# Tuning a minibinder against a Bacillales oxidoreductase

The starting design is a 68-residue minibinder with a helix followed by three strands. Its target is an SDR family NAD(P)-dependent oxidoreductase from Bacillales, possibly just one domain of the protein.

Target sequence: MFQHISLDTEPEGIYVINNAGVLAPNGPIDQNKTEDMIENLQVNLIAPMVITSHFVKHTKHIKTDKRIMNISSASAKYLLPSQSCYSTSKAALDSFSKSISLEQADQPYPVKIAAVYPGVIDTQLQTEIRSVRKEDFPTVDQFIQLEKEGRLQSAEVTAHLLIDLLNSEEFGQPPVVENLVPISG

Starting design: MRRRFRDFLTRILARILLPEAADPDGLHLVAMAIIPYRDEDGWRYRIYVLYSNPGTPDITSVLEIEAR

Predicted complex (target, then binder):
Amino acid sequence: MFQHISLDTEPEGIYVINNAGVLAPNGPIDQNKTEDMIENLQVNLIAPMVITSHFVKHTKHIKTDKRIMNISSASAKYLLPSQSCYSTSKAALDSFSKSISLEQADQPYPVKIAAVYPGVIDTQLQTEIRSVRKEDFPTVDQFIQLEKEGRLQSAEVTAHLLIDLLNSEEFGQPPVVENLVPISG
Amino acid sequence: MRRRFRDFLTRILARILLPEAADPDGLHLVAMAIIPYRDEDGWRYRIYVLYSNPGTPDITSVLEIEAR
């Protein structure tokens, strides 16, 4: 992908949002399946690391604005029982983002990188609500739709704030953004 | 970045940020890449959507979108 960034038109920027957020496995550590823990780390941590490696390698010669936003979570810092794999992968993503920020600081066209806590949309309760079967709760479709509309509205606000942050002059410092400020407008 | 394109990106990102079960093929959407450029007709945007394959760290670029 990054090898083939346009040779016929110079890019005005190259931006990546690493947005993986697999929550599973959820539960006590003795109930977690090995394959589920491996998949969590592969998706939430290894994928952004590999993407970042390829991005830096293949854009090094391109003199343009380069940015990577890693979607992390407050769960990286504020731990809950039965969430160890997710919290571990997001804490590692914070550390990775800080490490790459240090490496890029002295480059002439550095990749600006930050891990960002998106806030409200990073909850496990919404996933559990969606798993309720229709026959056990006859109005579940209406409830699910109301939750989806509430989640989509919150996700749209969060996405708007994330896009504003990605485009900001300050992006990349700090390399971990814990407080995504809502639009006060 | 143009307001219409920011609104478009916002809607895409909002869908991507929601937690989801694996799709029917087990793929995980892991990243979005955005490359703005200018040509004779104005701003253009190239968007890549990246997926992780189940059980492997391999990453597949599946979708290319051209937008104005």
């Amino acid at each position: 992908m990054f090898q083939h960034i346009s040779l016929d038109t110079e890019p005005e920027g190259i931006y990546v949002i690493n947005n993986a957020g697999v929550l599973a496995p959820n539960g006590p550590i003795d109930q977690n399946k090995t394959e589920d823990m491996i998949e969590n780390l592969q998706v939430n941590l290894i994928a952004p690391m590999v993407i970042t490696s390829h991005f830096v390698k293949h854009t090094k010669h391109i003199k343009t604005d380069k940015r990577i936003m890693n979607i992390s979570s407050a769960s990286a810092k504020y731990l809950l029982p039965s969430q160890s794999c997710y919290s571990t992968s997001k804490a590692a993503l914070d550390s990775f983002s800080k490490s790459i920020s240090l490496e890029q600081a002295d480059q002439p066209y550095p990749v600006k990188i930050a891990a960002v806590y998106p806030g409200v949309i990073d909850t496990q309760l919404q996933t559990e609500i969606r798993s309720v079967r229709k026959e056990d709760f006859p109005t579940v479709d209406q409830f699910i739709q109301l939750e989806k509309e509430g989640r989509l509205q919150s996700a749209e606000v969060t996405a708007h704030l994330l896009i504003d942050l990605l485009n900001s002059e300050e992006f990349g410092q700090p390399p971990v953004v814990e407080n995504l400020v809502p639009i006060s407008g | 970045m143009r307001r219409r394109f920011r609104d478009f990106l916002t809607r895409i990102l909002a869908r991507i940020l929601l937690p989801e079960a694996a799709d029917p093929d087990g793929l995980h959407l892991v990243a979005m890449a955005i490359i703005p450029y200018r040509d004779e007709d104005g701003w253009r945007y190239r968007i890549y959507v990246l997926y992780s394959n189940p059980g492997t760290p391999d990453i597949t670029s599946v979708l290319e979108i051209e937008a104005r």

The binder's first strand runs alongside a target strand, with Val30, Met32, Ile34 and Pro36 making backbone hydrogen bonds to the target between Glu12 and Ala20. The binder's helix lays Leu9, Leu13 and Leu17 against a target helix, while its second and third strands reach the target's N-terminus and the helix bearing target Ile51.

Every structure and outcome here is computed, with nothing measured at the bench. Each mutant is built on the incumbent, the best design so far, and compared with it.

## 1. Positions 6 and 30

What happens with tyrosine in place of Arg6 and aspartate in place of Val30?

Prediction: Computed binding goes down, so the starting design stays. On the helix, Tyr6 trades a salt bridge with target Asp164 for hydrogen bonds and packing. Asp30 keeps the strand's backbone bonds but loses target Ala47. Either the missing salt bridge or a charge in a nonpolar spot could be responsible.

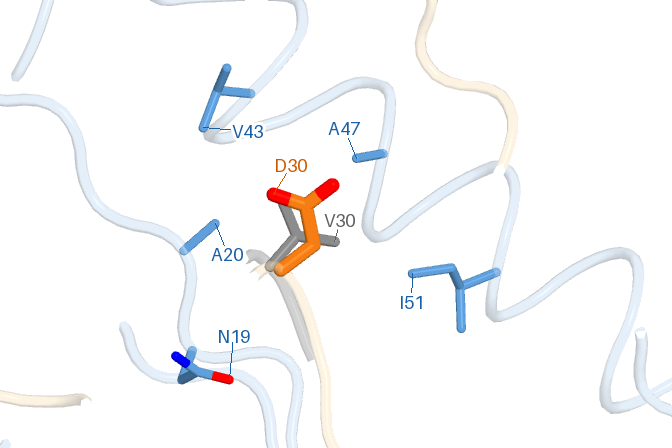
Aspartate (orange) in place of Val30 (gray), with target Asn19, Ala20 and Ala47 in blue. Each close-up shows one of several predicted models, with close polar atoms joined by dashes; some don't hold up in repeat predictions, and the text doesn't count them.

## 2. Positions 11 and 35

How about methionine in place of Arg11 and tryptophan in place of Ile35?

Prediction: The mutant underperforms in silico. Trp35, on the first strand, keeps target Ile5 and adds target Pro11 and Ile14, but Met11 gives up the helix's salt bridge to target Glu156. The broader packing may not repay that loss.

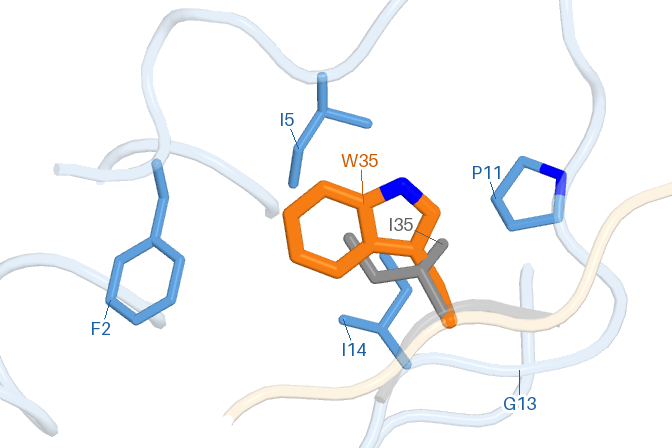
Tryptophan in place of Ile35, with target Ile5, Pro11 and Ile14.

## 3. Positions 20, 32 and 50

What follows from glutamine in place of Glu20, leucine in place of Met32 and phenylalanine in place of Leu50?

Prediction: Computed binding goes up, and this becomes the incumbent. On the second strand, Leu50 reached only target Met1, whereas Phe50 also meets target Phe2 and Ile51. Leu32 preserves the backbone bond to target Ile17, Gln20 makes no lasting contact, and binder Leu29 gains a backbone hydrogen bond to target Asn19. A ring filling a hydrophobic patch is a plausible explanation, though no substitution is tested alone.

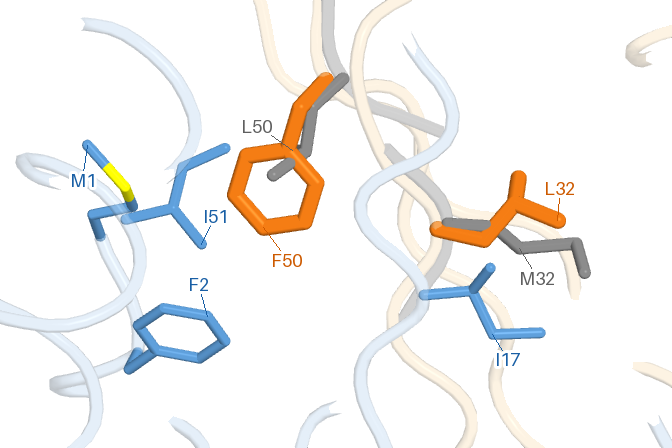
Leucine in place of Met32 and phenylalanine in place of Leu50, with target Met1, Phe2, Ile17 and Ile51.

## 4. Positions 32, 34, 43 and 46

How do the strands take arginine in place of Leu32, methionine in place of Ile34, phenylalanine in place of Trp43 and tyrosine in place of Arg46?

Prediction: This combination underperforms in silico. Backbone pairing at 32 and 34 survives, but Phe43 loses target Glu12 and Tyr46 cannot keep the salt bridge to target Asp8. Loosening the hold on this acidic loop may matter, even though binder Arg38 gains a salt bridge there.

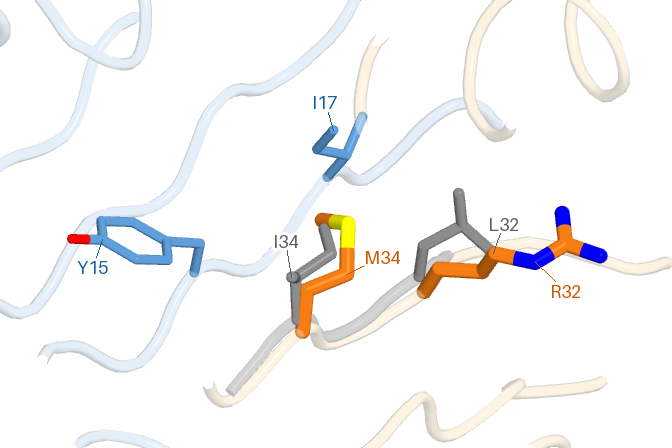
Methionine in place of Ile34 and arginine in place of Leu32, with target Tyr15 and Ile17.

## 5. Positions 6, 34, 46 and 56

What about tryptophan in place of Arg6, tyrosine in place of Ile34, lysine in place of Arg46 and asparagine in place of Thr56?

Prediction: Computed binding holds about level, and the incumbent stays. Salt bridges to target Asp164 and Asp8 disappear, as does a faint loop contact with target Gln42. Perhaps in compensation, Trp6 rests against target Ile163 and Asn167, while Tyr34 reaches target Leu166 and hydrogen-bonds to target Asn167.

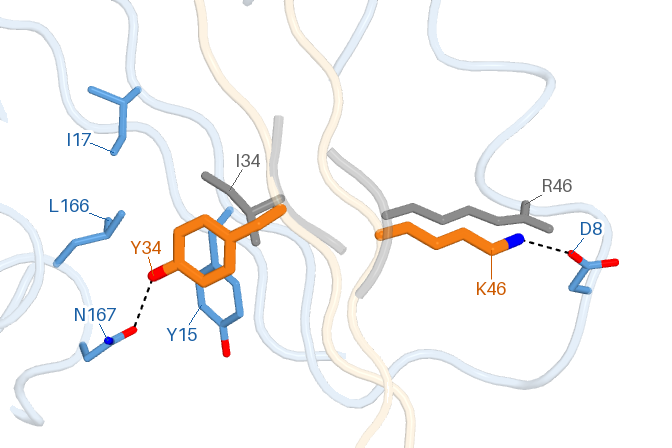
Tyrosine in place of Ile34 and lysine in place of Arg46, with target Asp8, Tyr15, Leu166 and Asn167.

## 6. Positions 53 and 57

What comes of serine in place of Asn53 and valine in place of Pro57?

Prediction: Little changes in silico, and neither is kept. Position 53 has no stable target contact either way. On the third strand, Val57 exchanges a glancing touch on target Gln42 for packing against target Ile46, with no evident benefit.

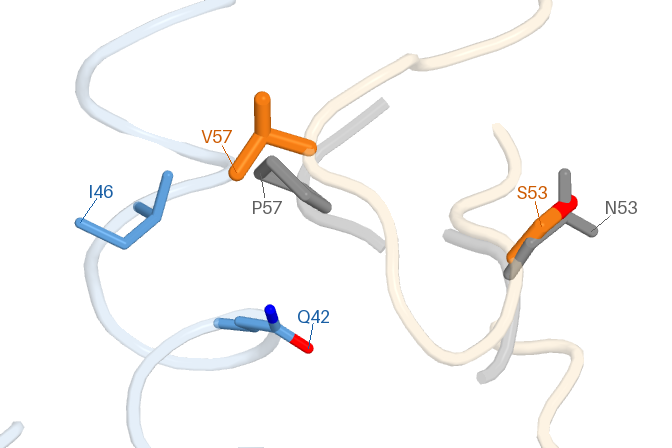
Valine in place of Pro57 and serine in place of Asn53, with target Gln42 and Ile46.

## 7. Positions 7 and 57

How about arginine in place of Asp7 and glycine in place of Pro57?

Prediction: The mutant outperforms the incumbent in silico and replaces it. Helix position 7 still has no lasting target contact, and Gly57 only grazes target Gln42, as proline did. Binder Pro54 now leans on target Glu39, so glycine may let the nearby loop settle, but the contacts explain little.

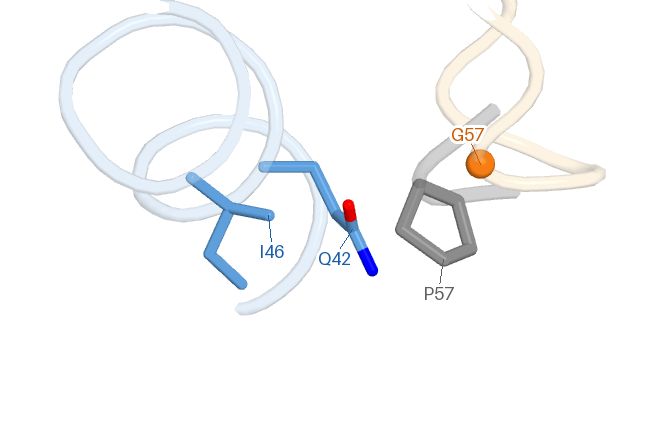
Glycine in place of Pro57, with target Gln42 and Ile46.

## 8. Positions 34 and 50

What happens with serine in place of Ile34 and tryptophan in place of Phe50?

Prediction: Computed binding drops. Trp50 meets the same target residues as phenylalanine, while Ser34 keeps its backbone bond but loses target Ile17. Small, polar serine may cover that hydrophobic surface poorly, though the larger ring could also be at fault.

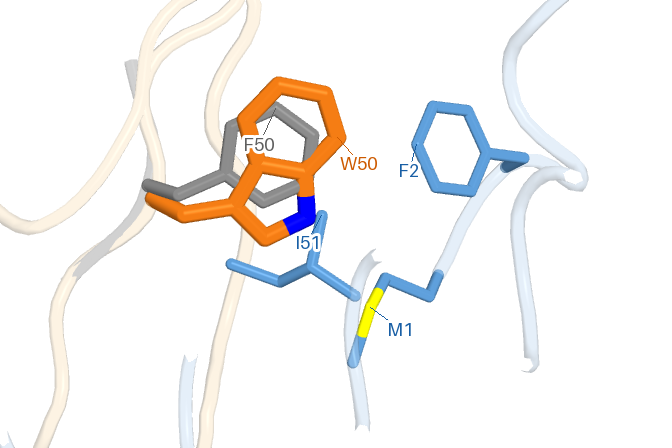
Tryptophan in place of Phe50, with target Met1, Phe2 and Ile51.

## 9. Positions 14, 28, 34 and 50

What is the effect of valine in place of Ala14, leucine in place of His28, valine in place of Ile34 and lysine in place of Phe50?

Prediction: Computed binding goes down sharply. Val14 loses target Ala155, Leu28 loses the hydrogen bond to target Glu39 and contact with target Val43, and Val34 loses target Ile17. Lys50 lets go of target Phe2 and brings charge to a hydrophobic patch. The damage may well be shared.

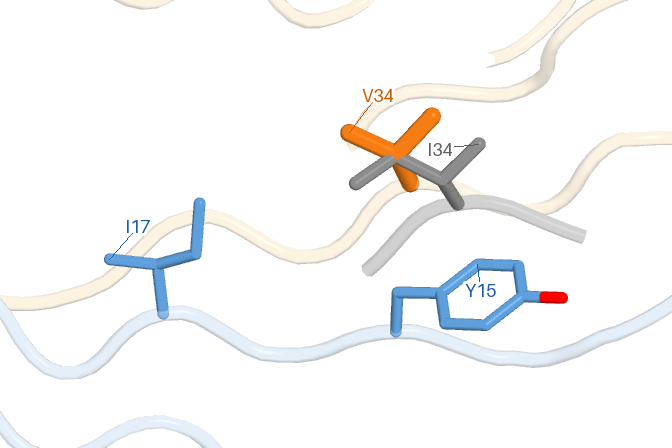
Valine in place of Ile34, with target Tyr15 and Ile17.

## 10. Positions 33 and 38

How does the first strand take methionine in place of Ala33 and lysine in place of Arg38?

Prediction: It is roughly a tie in silico, so the incumbent remains. Where alanine only skimmed the surface, Met33 nestles among target Phe2, Ile5, Ile14, Val16 and Phe55. Meanwhile Lys38 eases away from target Glu12, and binder Ile35 loses target Ile5. Gains and losses may cancel.

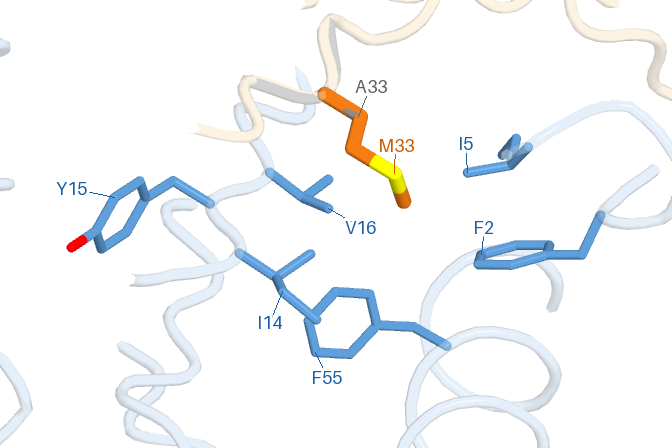
Methionine in place of Ala33, with target Phe2, Ile5, Ile14, Val16 and Phe55.

## 11. Positions 13, 33, 50 and 59

What about glutamate in place of Leu13, aspartate in place of Ala33, methionine in place of Phe50 and valine in place of Ile59?

Prediction: The mutant underperforms badly in silico. It cannot be placed reliably on the target, so its contacts are unknown. In the incumbent, Leu13 sits among target Ile17, Ala159, Leu162 and Ile163, and Ala33 also faces hydrophobic residues. Burying carboxylates in such places is probably costly.

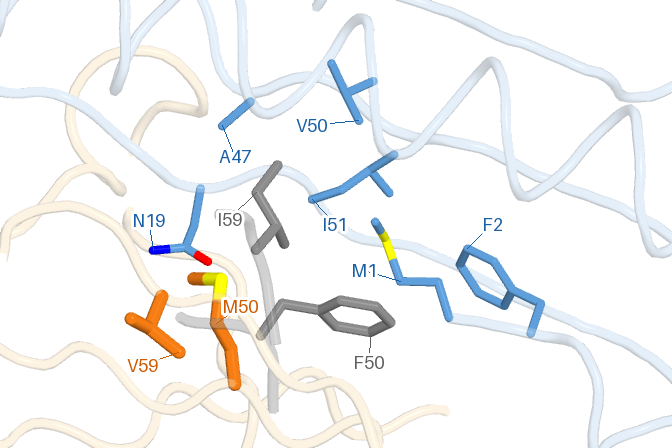
Valine in place of Ile59 and methionine in place of Phe50, overlaid on the incumbent's pose, with target Met1, Phe2, Ala47 and Ile51.

## 12. Positions 13, 38 and 54

What follows from threonine in place of Leu13, methionine in place of Arg38 and phenylalanine in place of Pro54?

Prediction: Computed binding falls steeply. Of leucine's hydrophobic neighbours, Thr13 retains only target Ala159. Met38 scarcely reaches target Glu12, and Phe54 in the loop trades target Val43 for target Ile38 and Gln42. With the previous mutant, this suggests that position 13 needs nonpolar bulk.

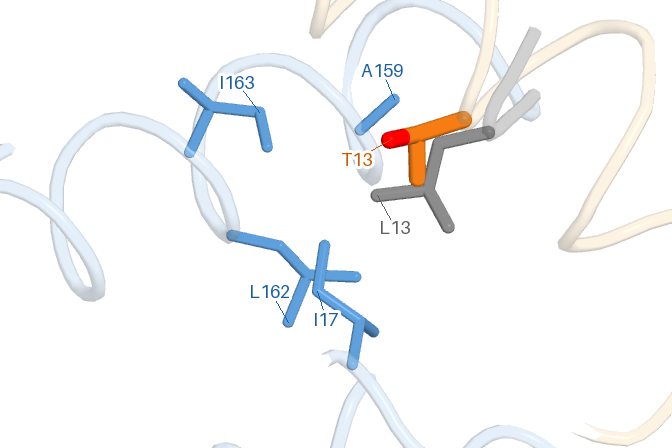
Threonine in place of Leu13, with target Ile17, Ala159, Leu162 and Ile163.

## 13. Positions 14, 18, 36 and 59

How about isoleucine in place of Ala14, phenylalanine in place of Leu18, leucine in place of Pro36 and valine in place of Ile59?

Prediction: In silico, this set underperforms. Ile14 keeps alanine's partners and Leu36 still pairs through its backbone, but Phe18 loses target Thr123 and Ala155, and the shorter Val59 loses target Val50. All remain nonpolar, so shape seems to matter too.

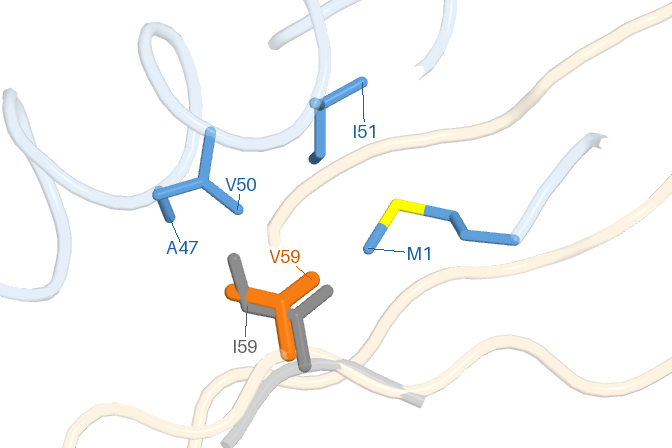
Valine in place of Ile59, with target Met1, Ala47, Val50 and Ile51.

## 14. Positions 10 and 34

What comes of isoleucine in place of Thr10 and valine in place of Ile34?

Prediction: Computed binding is essentially unchanged, and neither is carried forward. Ile10 adds target Ile163 to its helix contacts, while Val34 again loses target Ile17. Either these offset each other or both matter little.

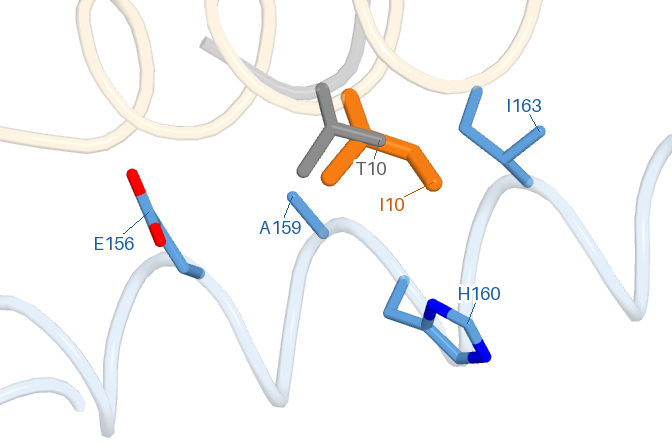
Isoleucine in place of Thr10, with target Ala159, His160 and Ile163.

## 15. Positions 17 and 54

What happens with glutamine in place of Leu17 and leucine in place of Pro54?

Prediction: Computed binding goes down. Leu17 lay against target Thr158, Ala159 and Leu162, whereas Gln17 merely brushes that helix, perhaps because an amide suits the largely nonpolar surface poorly. Leu54 also loses target Val43.

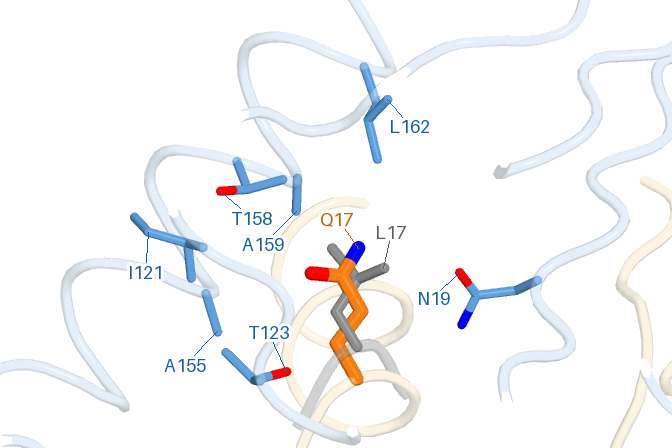
Glutamine in place of Leu17, with target Ala155, Thr158, Ala159 and Leu162.

## 16. Positions 32, 33, 34 and 50

What is the effect of arginine in place of Leu32, methionine in place of Ala33, tryptophan in place of Ile34 and leucine in place of Phe50?

Prediction: The mutant underperforms in silico. Met33 fills its hydrophobic niche again and Trp34 covers target Tyr15 and Ile17, but Leu50 loses target Met1 and Phe2. As in the other Arg32 mutant, binder Leu29 loses its bond to target Asn19. Positions 32 and 50 are both suspects.

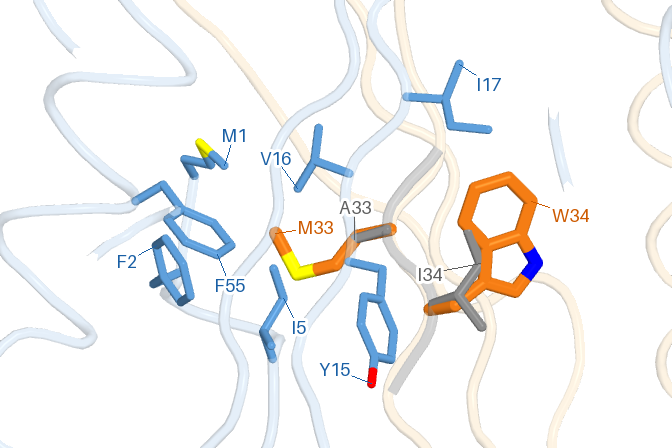
Methionine in place of Ala33 and tryptophan in place of Ile34, with target Phe2, Tyr15, Val16 and Ile17.

## 17. Positions 19, 21, 51 and 61

What about glutamine in place of Pro19, glycine in place of Ala21, arginine in place of Tyr51 and alanine in place of Ser61?

Prediction: Computed binding rises, making this the incumbent. Loop positions 19 and 21 and strand positions 51 and 61 have at most fleeting target contact, before or after. Binder Leu17 even loses target Thr158 and Leu162. The contacts do not explain the gain, which might come from the binder's own fold.

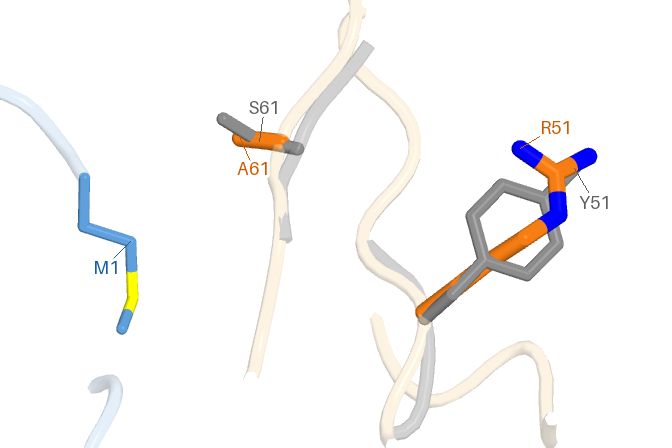
Alanine in place of Ser61 and arginine in place of Tyr51, with target Met1.

## 18. Positions 14, 29, 31 and 59

How about glycine in place of Ala14, tyrosine in place of Leu29, glutamate in place of Ala31 and valine in place of Ile59?

Prediction: This mutant underperforms by a wide margin in silico. Gly14 loses its close fit to target Ala155 and Glu156 and may destabilize the helix. Tyr29 swaps a backbone bond to target Asn19 for contact with target Val43, and Glu31 puts a charge beside target Ile51. Val59 retains only target Met1. Any of these could contribute.

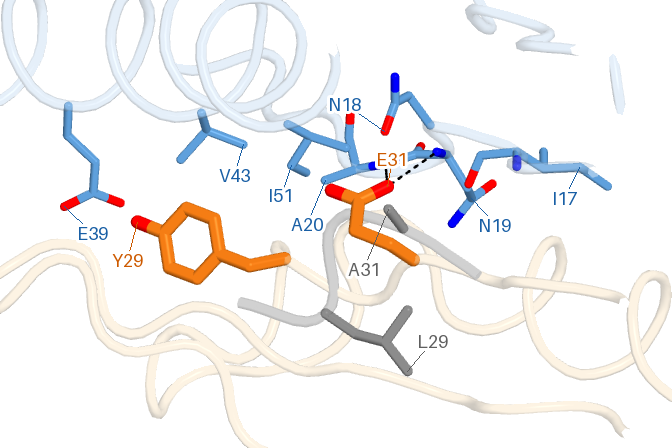
Glutamate in place of Ala31 and tyrosine in place of Leu29, with target Asn18, Asn19, Val43 and Ile51.

## The final design

Mutant 17 is the best overall, with computed binding far above the start and a confidently predicted interface. It carries the substitutions of mutants 3, 7 and 17: Arg7, Gln19, Gln20, Gly21, Leu32, Phe50, Arg51, Gly57 and Ala61.

Final sequence: MRRRFRRFLTRILARILLQQGADPDGLHLVALAIIPYRDEDGWRYRIYVFRSNPGTGDITAVLEIEAR

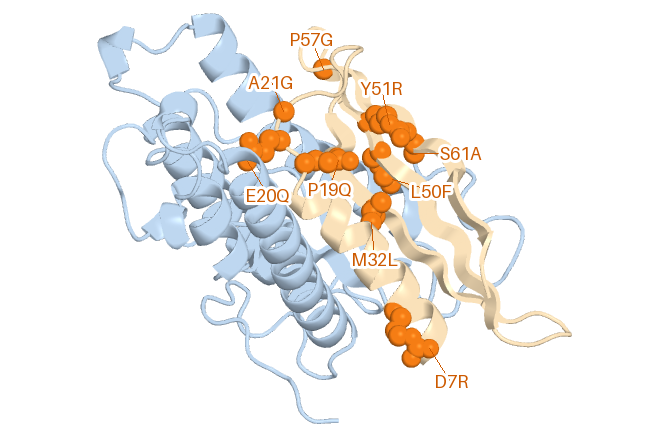
The final complex, with the target in pale blue, the binder in pale orange and side chains that differ from the start as orange spheres.

## What this target wants

The predictions favor a binder strand that pairs with the target's backbone through positions 30 to 36, flanked by fitted hydrophobic side chains. On the helix, that means leucines at 13, 17 and 18, with alanine at 14. On the other strands, it means phenylalanine at 50 and isoleucine at 59, covering target Met1 and Ile51. Polar links complete the modelled interface: Arg6 to target Asp164, His28 to target Glu39 and Arg46 to target Asp8, although both arginines were replaced in one mutant that held level.

Because substitutions always came in groups, the warnings are inferences. The predictions disfavor polar residues at binder positions 13 and 17, charges at 30 to 33 or 50, and shortening Ile59. Position 34 appears to tolerate valine or tyrosine, but perhaps not serine. Extra contact does not reliably raise computed binding, and positions at or beyond the interface's edge are worth exploring, since every improved mutant changed some.